Substitutions in a minibinder against a DUF5602 protein

The target is a DUF5602 domain-containing protein from Cyanobacteriota.

Target sequence: MRPFQTLLYSTSAALVLLSATGYSQVSNLGLESTPEPIASMASVSEDSPSQPSVIEGTPQSLGNGTIRTYVALDGHNYPQEVGVIITEEALTELPQEGTELLLPLPFQAESTAIDHIALDWRPHGHPPEPIYGDAHFDIHAYTITPAEREAITAQGADLEKTYKTPAPEYIPAGYVLAPDSAEPRMGAHWVAPTAAEFQGHPHGFEHTLIYGFYNGAIAFIEPMVSLDFLASQQDFEGAFALPQSYARRGLYPTRYRVAYSEATQEYVVALTNFSEP

Starting binder sequence: SKEEIKKKIIDDIIRLSVKADLLIRLLENNPGSGDQEAIEETAEYLADTMERIEENIKKYIALN

Backbone model:
Amino acid sequence: MRPFQTLLYSTSAALVLLSATGYSQVSNLGLESTPEPIASMASVSEDSPSQPSVIEGTPQSLGNGTIRTYVALDGHNYPQEVGVIITEEALTELPQEGTELLLPLPFQAESTAIDHIALDWRPHGHPPEPIYGDAHFDIHAYTITPAEREAITAQGADLEKTYKTPAPEYIPAGYVLAPDSAEPRMGAHWVAPTAAEFQGHPHGFEHTLIYGFYNGAIAFIEPMVSLDFLASQQDFEGAFALPQSYARRGLYPTRYRVAYSEATQEYVVALTNFSEP
Amino acid sequence: SKEEIKKKIIDDIIRLSVKADLLIRLLENNPGSGDQEAIEETAEYLADTMERIEENIKKYIALN
Repeated sequence: MRPFQTLLYSTSAALVLLSATGYSQVSNLGLESTPEPIASMASVSEDSPSQPSVIEGTPQSLGNGTIRTYVALDGHNYPQEVGVIITEEALTELPQEGTELLLPLPFQAESTAIDHIALDWRPHGHPPEPIYGDAHFDIHAYTITPAEREAITAQGADLEKTYKTPAPEYIPAGYVLAPDSAEPRMGAHWVAPTAAEFQGHPHGFEHTLIYGFYNGAIAFIEPMVSLDFLASQQDFEGAFALPQSYARRGLYPTRYRVAYSEATQEYVVALTNFSEP
Repeated sequence: SKEEIKKKIIDDIIRLSVKADLLIRLLENNPGSGDQEAIEETAEYLADTMERIEENIKKYIALN
């Protein structure tokens, strides 16, 4: 038996740091006011190629504000970003108990592997307390449908599927199963031991990226961000480790970001830089 | 205060236990060339954390 028995503590999870912002903004209308009768041609009204666009989901209440999903498309209508927009007011009067919001994605995200987002508000964090005890948000970007997610009980006989070791090509480099990390409607949590939250900071973590697994395949990709880091209005963008391949088809993210826009007074937490695996 | 030092000691013991367990899982999952760097970082972390625990135990004992 190992000298550091972990059967009492551990439910999730891990982190990566750094770097500058990548928030882009669409502005400018290029419309002319004089329509012409047309014999033929290329003057068909098409939005200018190369103009990025942002499509937002329906807002839901959070605290004194709102949260909503978004997808950012490039000039060829490929998803670049999938995430959430949180109003500054949402960080006040947050619920005193844990809260989950299911957040459907706009249709324009359908070419990604991300089916929907769930926000989990953790006003008291979760174990291990020195690591994740601070108030934080979990942004679960699920690759499985809501029906598949509801079928995950992560207990009893279902623990076999919950803890099933993935094929090596599906394991993100440097990620390991966090012990005792099974959760209903999620699966098991996989973490990077080299992540910043495991470096002994007195206040736990600022932000991190967790993978969820069920039945040997990724079930979700999860940025986590502390309330304090979000409220500090600092920006972060960085890469995270990827598997060699994915069990489910679609575009997959390679980076995540946390940002604050002074112009809109809103926060963003998003998976970014989507590409074919 | 004595209670603050006690909390730091307890928290560091939990951190040590978590990091050590994650290292063991990393080693069990088929160590590659990239794993050597993670092992070295973890060993450094464990050593630093143990030193901090020892220092705080000494401070705790010195208080009435």

Every structure and outcome described here is a computational prediction, not a measurement.

What happens when the starting binder takes p.Pro31Arg and p.Tyr45Trp?

Prediction: The variant outperforms the start in silico and becomes the best design so far. In the binder's loop, Pro31 has no stable partner, whereas Arg31 lies against target Ile171 and hydrogen-bonds to the Tyr175 backbone. On helix 2, Tyr45 rests on target Phe198 through Gly200, while Trp45 concentrates on Gln199 and adds hydrogen bonds. These bonds may help, but the pose also shifts, and neither substitution is isolated.

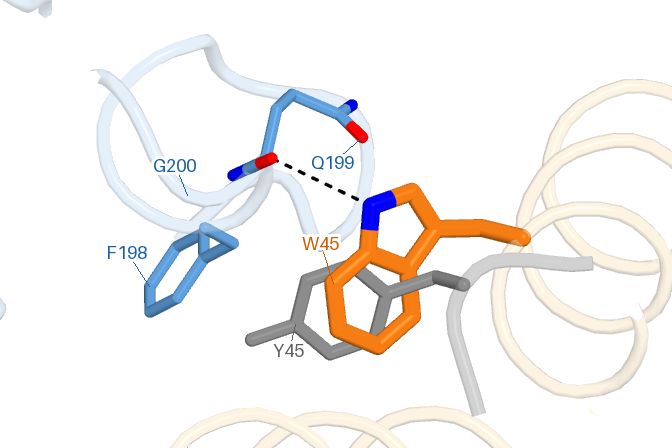
The p.Tyr45Trp site beside target Phe198, Gln199 and Gly200, with the old side chain gray, the new one orange and target residues blue. The close-ups each come from a single predicted structure, whose polar contacts are dashed; the discussion ignores those that don't recur across predictions.

How do p.Arg15Ser, p.Arg25Val and p.Glu41Gln fare?

Prediction: They score far below the best design so far, with no reliable pose. On helix 1, binder Arg15 ordinarily hydrogen-bonds to the target backbone at Pro130 and Glu197, and binder Arg25 does so at target Leu177. Shorter side chains probably cannot replace these links, though changing Glu41, on helix 2 against target Thr194, may also matter.

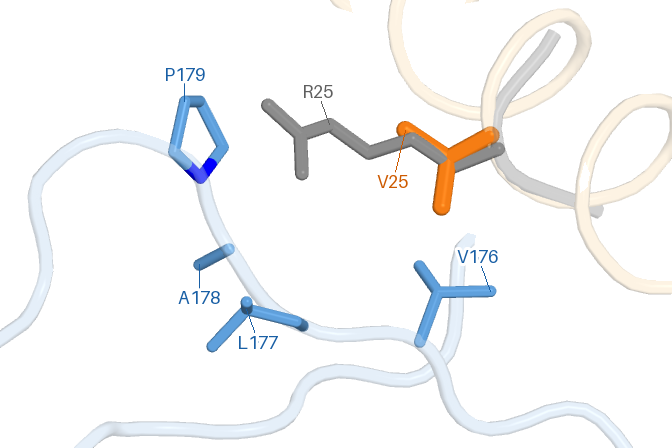
The p.Arg25Val site overlaid on the earlier pose, near target Val176, Leu177 and Pro179.

What about p.Arg25Lys, p.Leu26Phe and p.Glu41Arg?

Prediction: This variant is far inferior by the score and cannot be placed confidently. Lysine keeps the charge of binder Arg25 but lacks its branched hydrogen-bonding head. Phenylalanine may crowd the spot where binder Leu26 meets target Gly174, Val176 and Pro193.

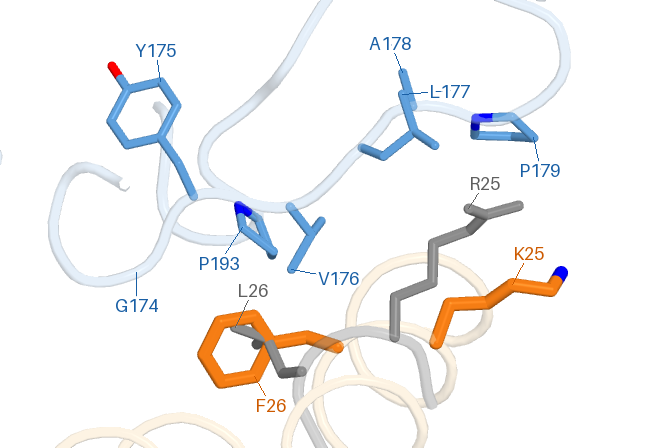
The p.Arg25Lys and p.Leu26Phe sites overlaid on the earlier pose, near target Val176, Leu177 and Pro193.

What follows from p.Leu26Ser, p.Arg31Glu and p.Trp45Glu?

Prediction: The variant underperforms in silico. Binder Ser26 only grazes target Val176, and neither glutamate keeps its predecessor's contacts. The pose shifts, and binder Arg15, Lys19 and Arg25 each lose a bond to the target backbone. Smaller polar side chains seem to cover this largely nonpolar surface poorly.

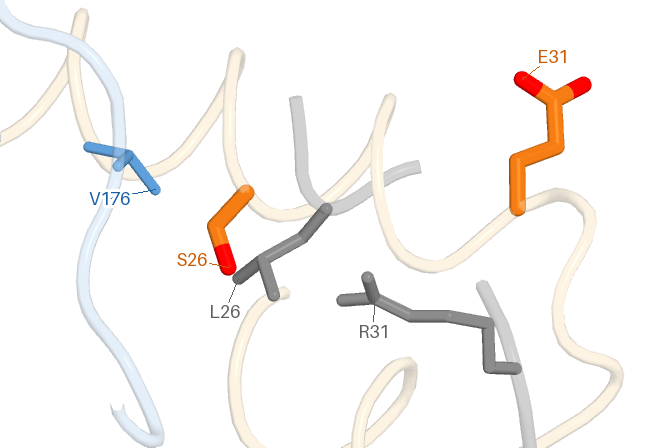
The p.Leu26Ser and p.Arg31Glu sites with target Val176, the old binder overlaid on the new pose.

How does the binder respond to p.Asp11Asn, p.Leu22Phe and p.Gly34Asp?

Prediction: It scores far below the best design so far, and its placement is uncertain. Beforehand, binder Leu22 sits against target Val191, Pro193 and Phe198, while binder Asp11 brushes target Pro130. Binder Gly34 skims target Ala173 and Gly174, so there may be little room for aspartate, but the cause remains unresolved.

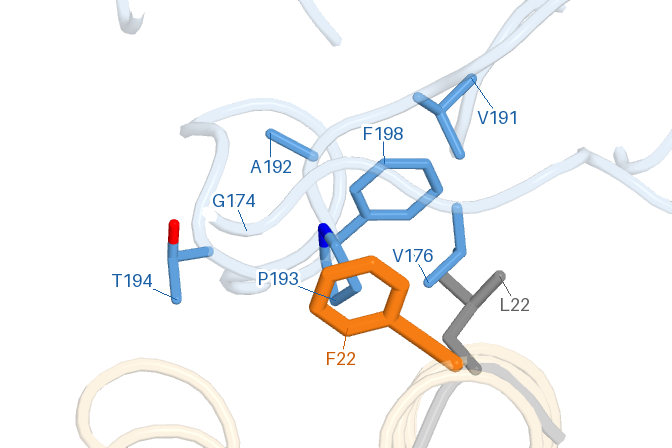
The p.Leu22Phe site overlaid on the earlier pose, near target Val191, Pro193 and Phe198.

What do p.Arg15Glu and p.Asp35Pro do?

Prediction: They underperform heavily in silico, leaving no dependable pose. Glutamate cannot donate the hydrogen bonds of binder Arg15 and may be repelled by target Glu197. Proline removes binder Asp35, which bonds to the target backbone at Gly174, and could also distort helix 2.

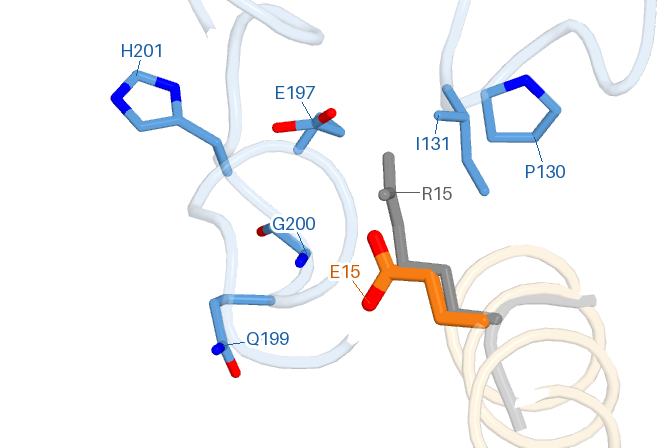
The p.Arg15Glu site overlaid on the earlier pose, near target Pro130 and Glu197.

Where do p.Lys19Leu, p.Asn29Gln and p.Ile57Val lead?

Prediction: The variant is superior by the score, and all three substitutions carry forward. On helix 1, Leu19 gives up lysine's hydrogen bonds to target Pro193 and Gln199 but still touches Phe198. Binder Gln29 bonds to the target backbone at Tyr175, perhaps because it is one carbon longer than the unengaged asparagine. Binder position 57 stays off the interface. Other contacts come and go, so the credit cannot be assigned.

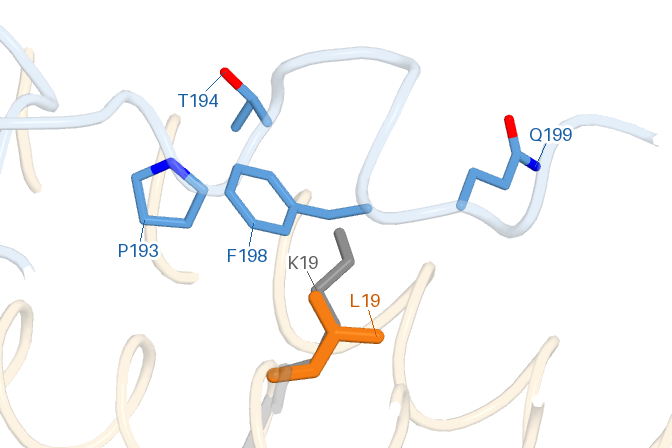
The p.Lys19Leu site beside target Pro193, Phe198 and Gln199.

What is the effect of p.Ile14Met, p.Arg25Leu and p.Gln29Phe?

Prediction: The result scores far below the best design so far, without a trustworthy pose. The nonpolar replacements for binder Arg25 and Gln29 cannot hydrogen-bond to target Leu177 and Tyr175, a plausible cause. Methionine might also disturb the fit of binder position 14 against target Pro130.

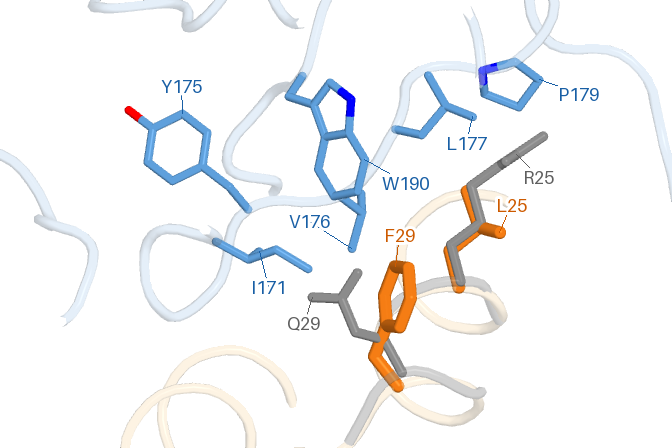
The p.Arg25Leu and p.Gln29Phe sites near target Tyr175, Leu177 and Trp190.

How do p.Arg15Trp and p.Arg31Glu compare?

Prediction: By the score, they are greatly inferior. Binder Arg15 lies by target Pro130 and Gly200, but Trp15 settles among Val176, Pro179, Val191 and Phe198 in a different pose. Binder Glu31 loses arginine's contact with target Pro168. The large ring may draw the binder into a less favorable arrangement.

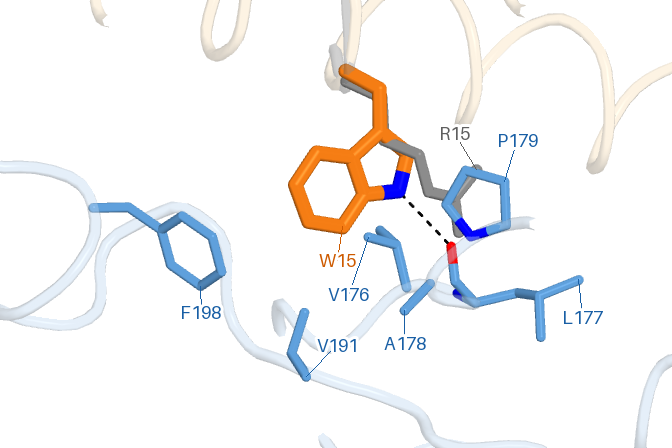
The p.Arg15Trp site near target Val176, Pro179 and Phe198, the old binder overlaid on the new pose.

What comes of p.Gln29Asn, p.Arg31Pro and p.Trp45Tyr?

Prediction: These reversions score about level with the best design so far and are not kept. Binder Asn29 lacks the bond to target Tyr175, and binder Pro31 leaves target Pro168. Binder Tyr45 may compensate by touching target Thr194 and Phe198 as well as Gln199, and bonding to the Thr194 backbone.

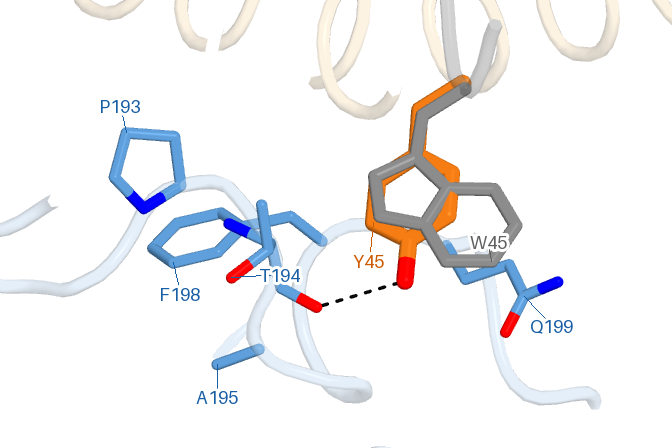
The p.Trp45Tyr site beside target Thr194, Phe198 and Gln199.

What if the binder takes p.Asp11Leu and p.Thr42Tyr?

Prediction: It underperforms by a wide margin in silico. Binder Leu11 adds contact with target Glu129, and Tyr42, on helix 2, adds a bond to the target backbone at Pro193. These gains do not explain the result. A shifted pose might, since binder Leu22 and Leu26 lose target Pro193 and Gly174, respectively.

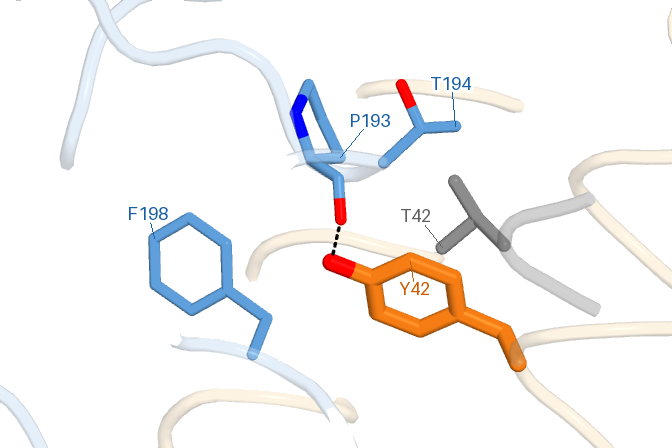
The p.Thr42Tyr site beside target Pro193, Thr194 and Phe198.

And what of p.Asp11Val with p.Arg15Leu?

Prediction: The pair is far inferior by the score, and no convincing pose emerges. Both original binder residues meet target Pro130. Leucine cannot reproduce arginine's hydrogen bond there and may not reach target Gly200.

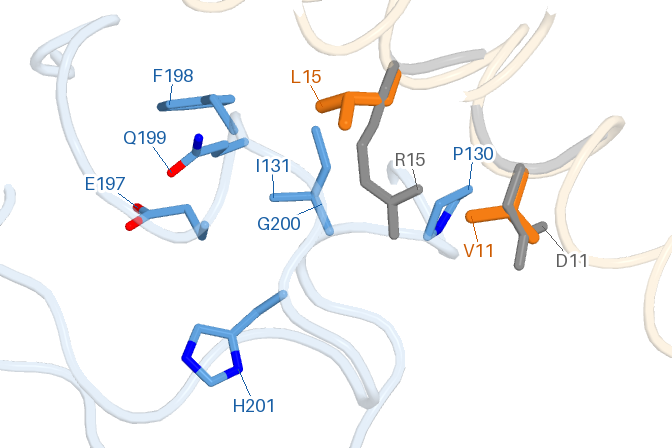
The p.Asp11Val and p.Arg15Leu sites overlaid on the earlier pose, near target Pro130 and Gly200.

How does a variant with p.Leu26Gln, p.Gln29Asp and p.Glu41Arg perform?

Prediction: It scores far below the best design so far, with its pose unresolved. Binder position 26 turns polar where leucine covers target Val176 and Pro193, and aspartate probably cannot keep glutamine's bond to target Tyr175. Either could be costly, as could arginine beside target Thr194.

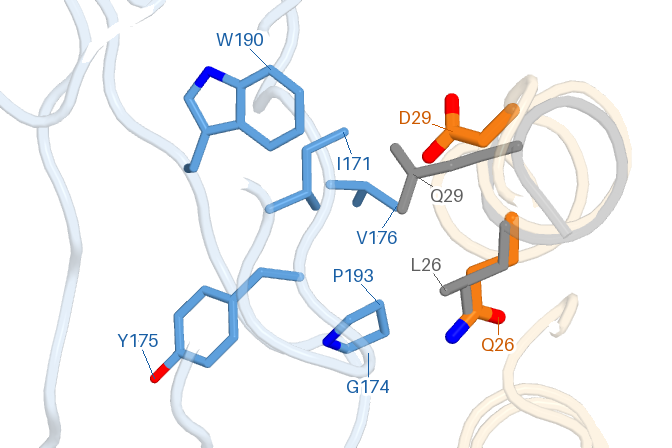
The p.Leu26Gln and p.Gln29Asp sites overlaid on the earlier pose, near target Tyr175, Val176 and Pro193.

What results from p.Val18Leu, p.Leu22Phe and p.Glu41Lys?

Prediction: This variant scores above the best design so far and replaces it. In the middle of helix 1, Phe22 retains target Val191, Pro193 and Phe198 and adds Val176. Binder Leu18 keeps target Pro128 and Ile131 but leaves Phe198, while binder Lys41 stays against target Thr194. Fuller nonpolar coverage may outweigh losses such as the bond from binder Arg15 to target Pro130. The earlier poor result with p.Leu22Phe suggests that the accompanying residues matter.

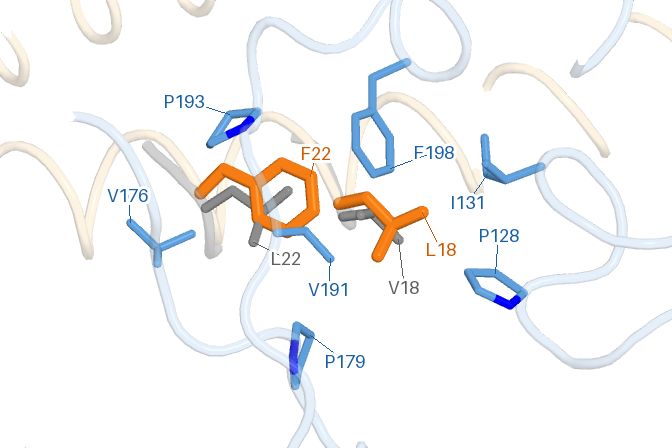
The p.Val18Leu and p.Leu22Phe sites near target Ile131, Val176 and Phe198, the old binder overlaid on the new pose.

What do p.Gln36Arg, p.Glu55Lys and p.Asn56Asp bring?

Prediction: The score is essentially unchanged, and they are not adopted. None of these helix 2 positions engages the target consistently, before or after, which probably explains why their charges matter little.

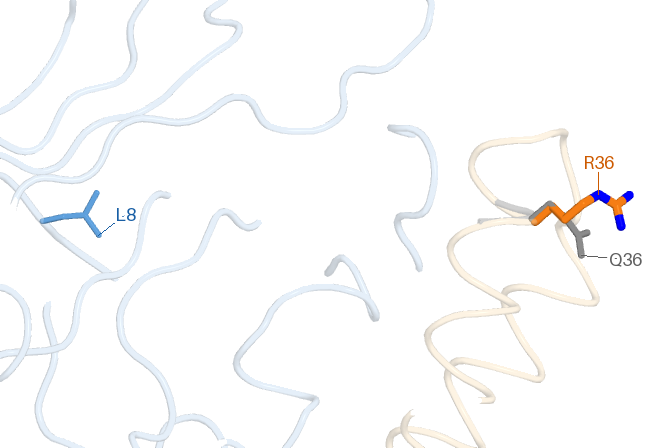
The p.Gln36Arg site with target Leu8.

How do p.Ile5Val and p.Ile24Thr turn out?

Prediction: They roughly match the best design so far in silico and are not retained. Both helix 1 positions lack lasting target contact with either side chain.

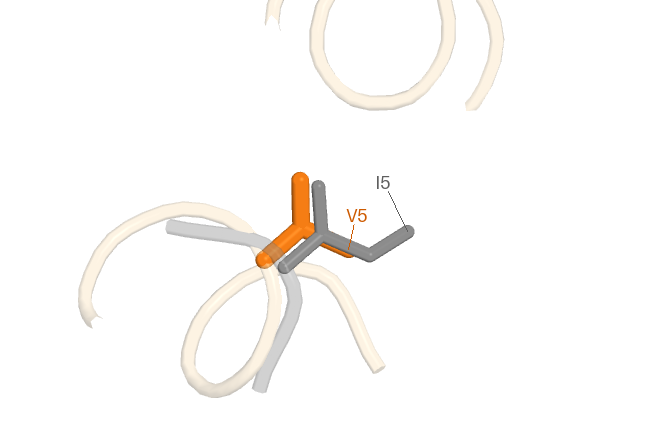
The p.Ile5Val site, with no target residue near enough to draw.

The overall best design carries p.Val18Leu, p.Lys19Leu, p.Leu22Phe, p.Asn29Gln, p.Pro31Arg, p.Glu41Lys, p.Tyr45Trp and p.Ile57Val. It scores far above the start, and its interface is predicted with confidence.

Final binder sequence: SKEEIKKKIIDDIIRLSLLADFLIRLLEQNRGSGDQEAIEKTAEWLADTMERIEENVKKYIALN

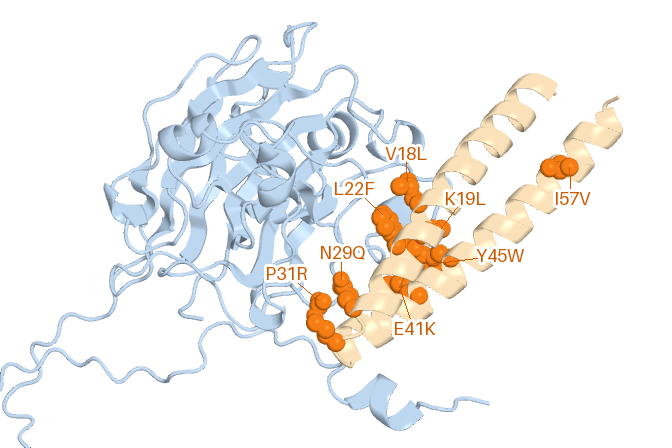
The whole final complex, with the target pale blue, the binder pale orange and side chains that differ from the start as orange spheres.

The predictions favor a nonpolar face on helix 1 against the target's proline-rich surface. Binder Ile14 and Leu18 cover target Pro128, Pro130 and Ile131, while binder Phe22 and Leu26 together cover target Val176, Val191, Pro193 and Phe198. Beside this core, polar side chains grip the target backbone: binder Arg25, Gln29 and Asp35 bond to target Leu177, Tyr175 and Gly174, respectively. The predictions also favor arginine at binder position 15 and an aromatic residue at 45, where tyrosine appears tolerable alongside the original residues at 29 and 31.

They disfavor variants that replace binder Arg15, Arg25 or Leu26, put glutamate at 31, or add bulk at 34 or 42. Because every substitution arrives with others, each of these preferences is an inference from combinations.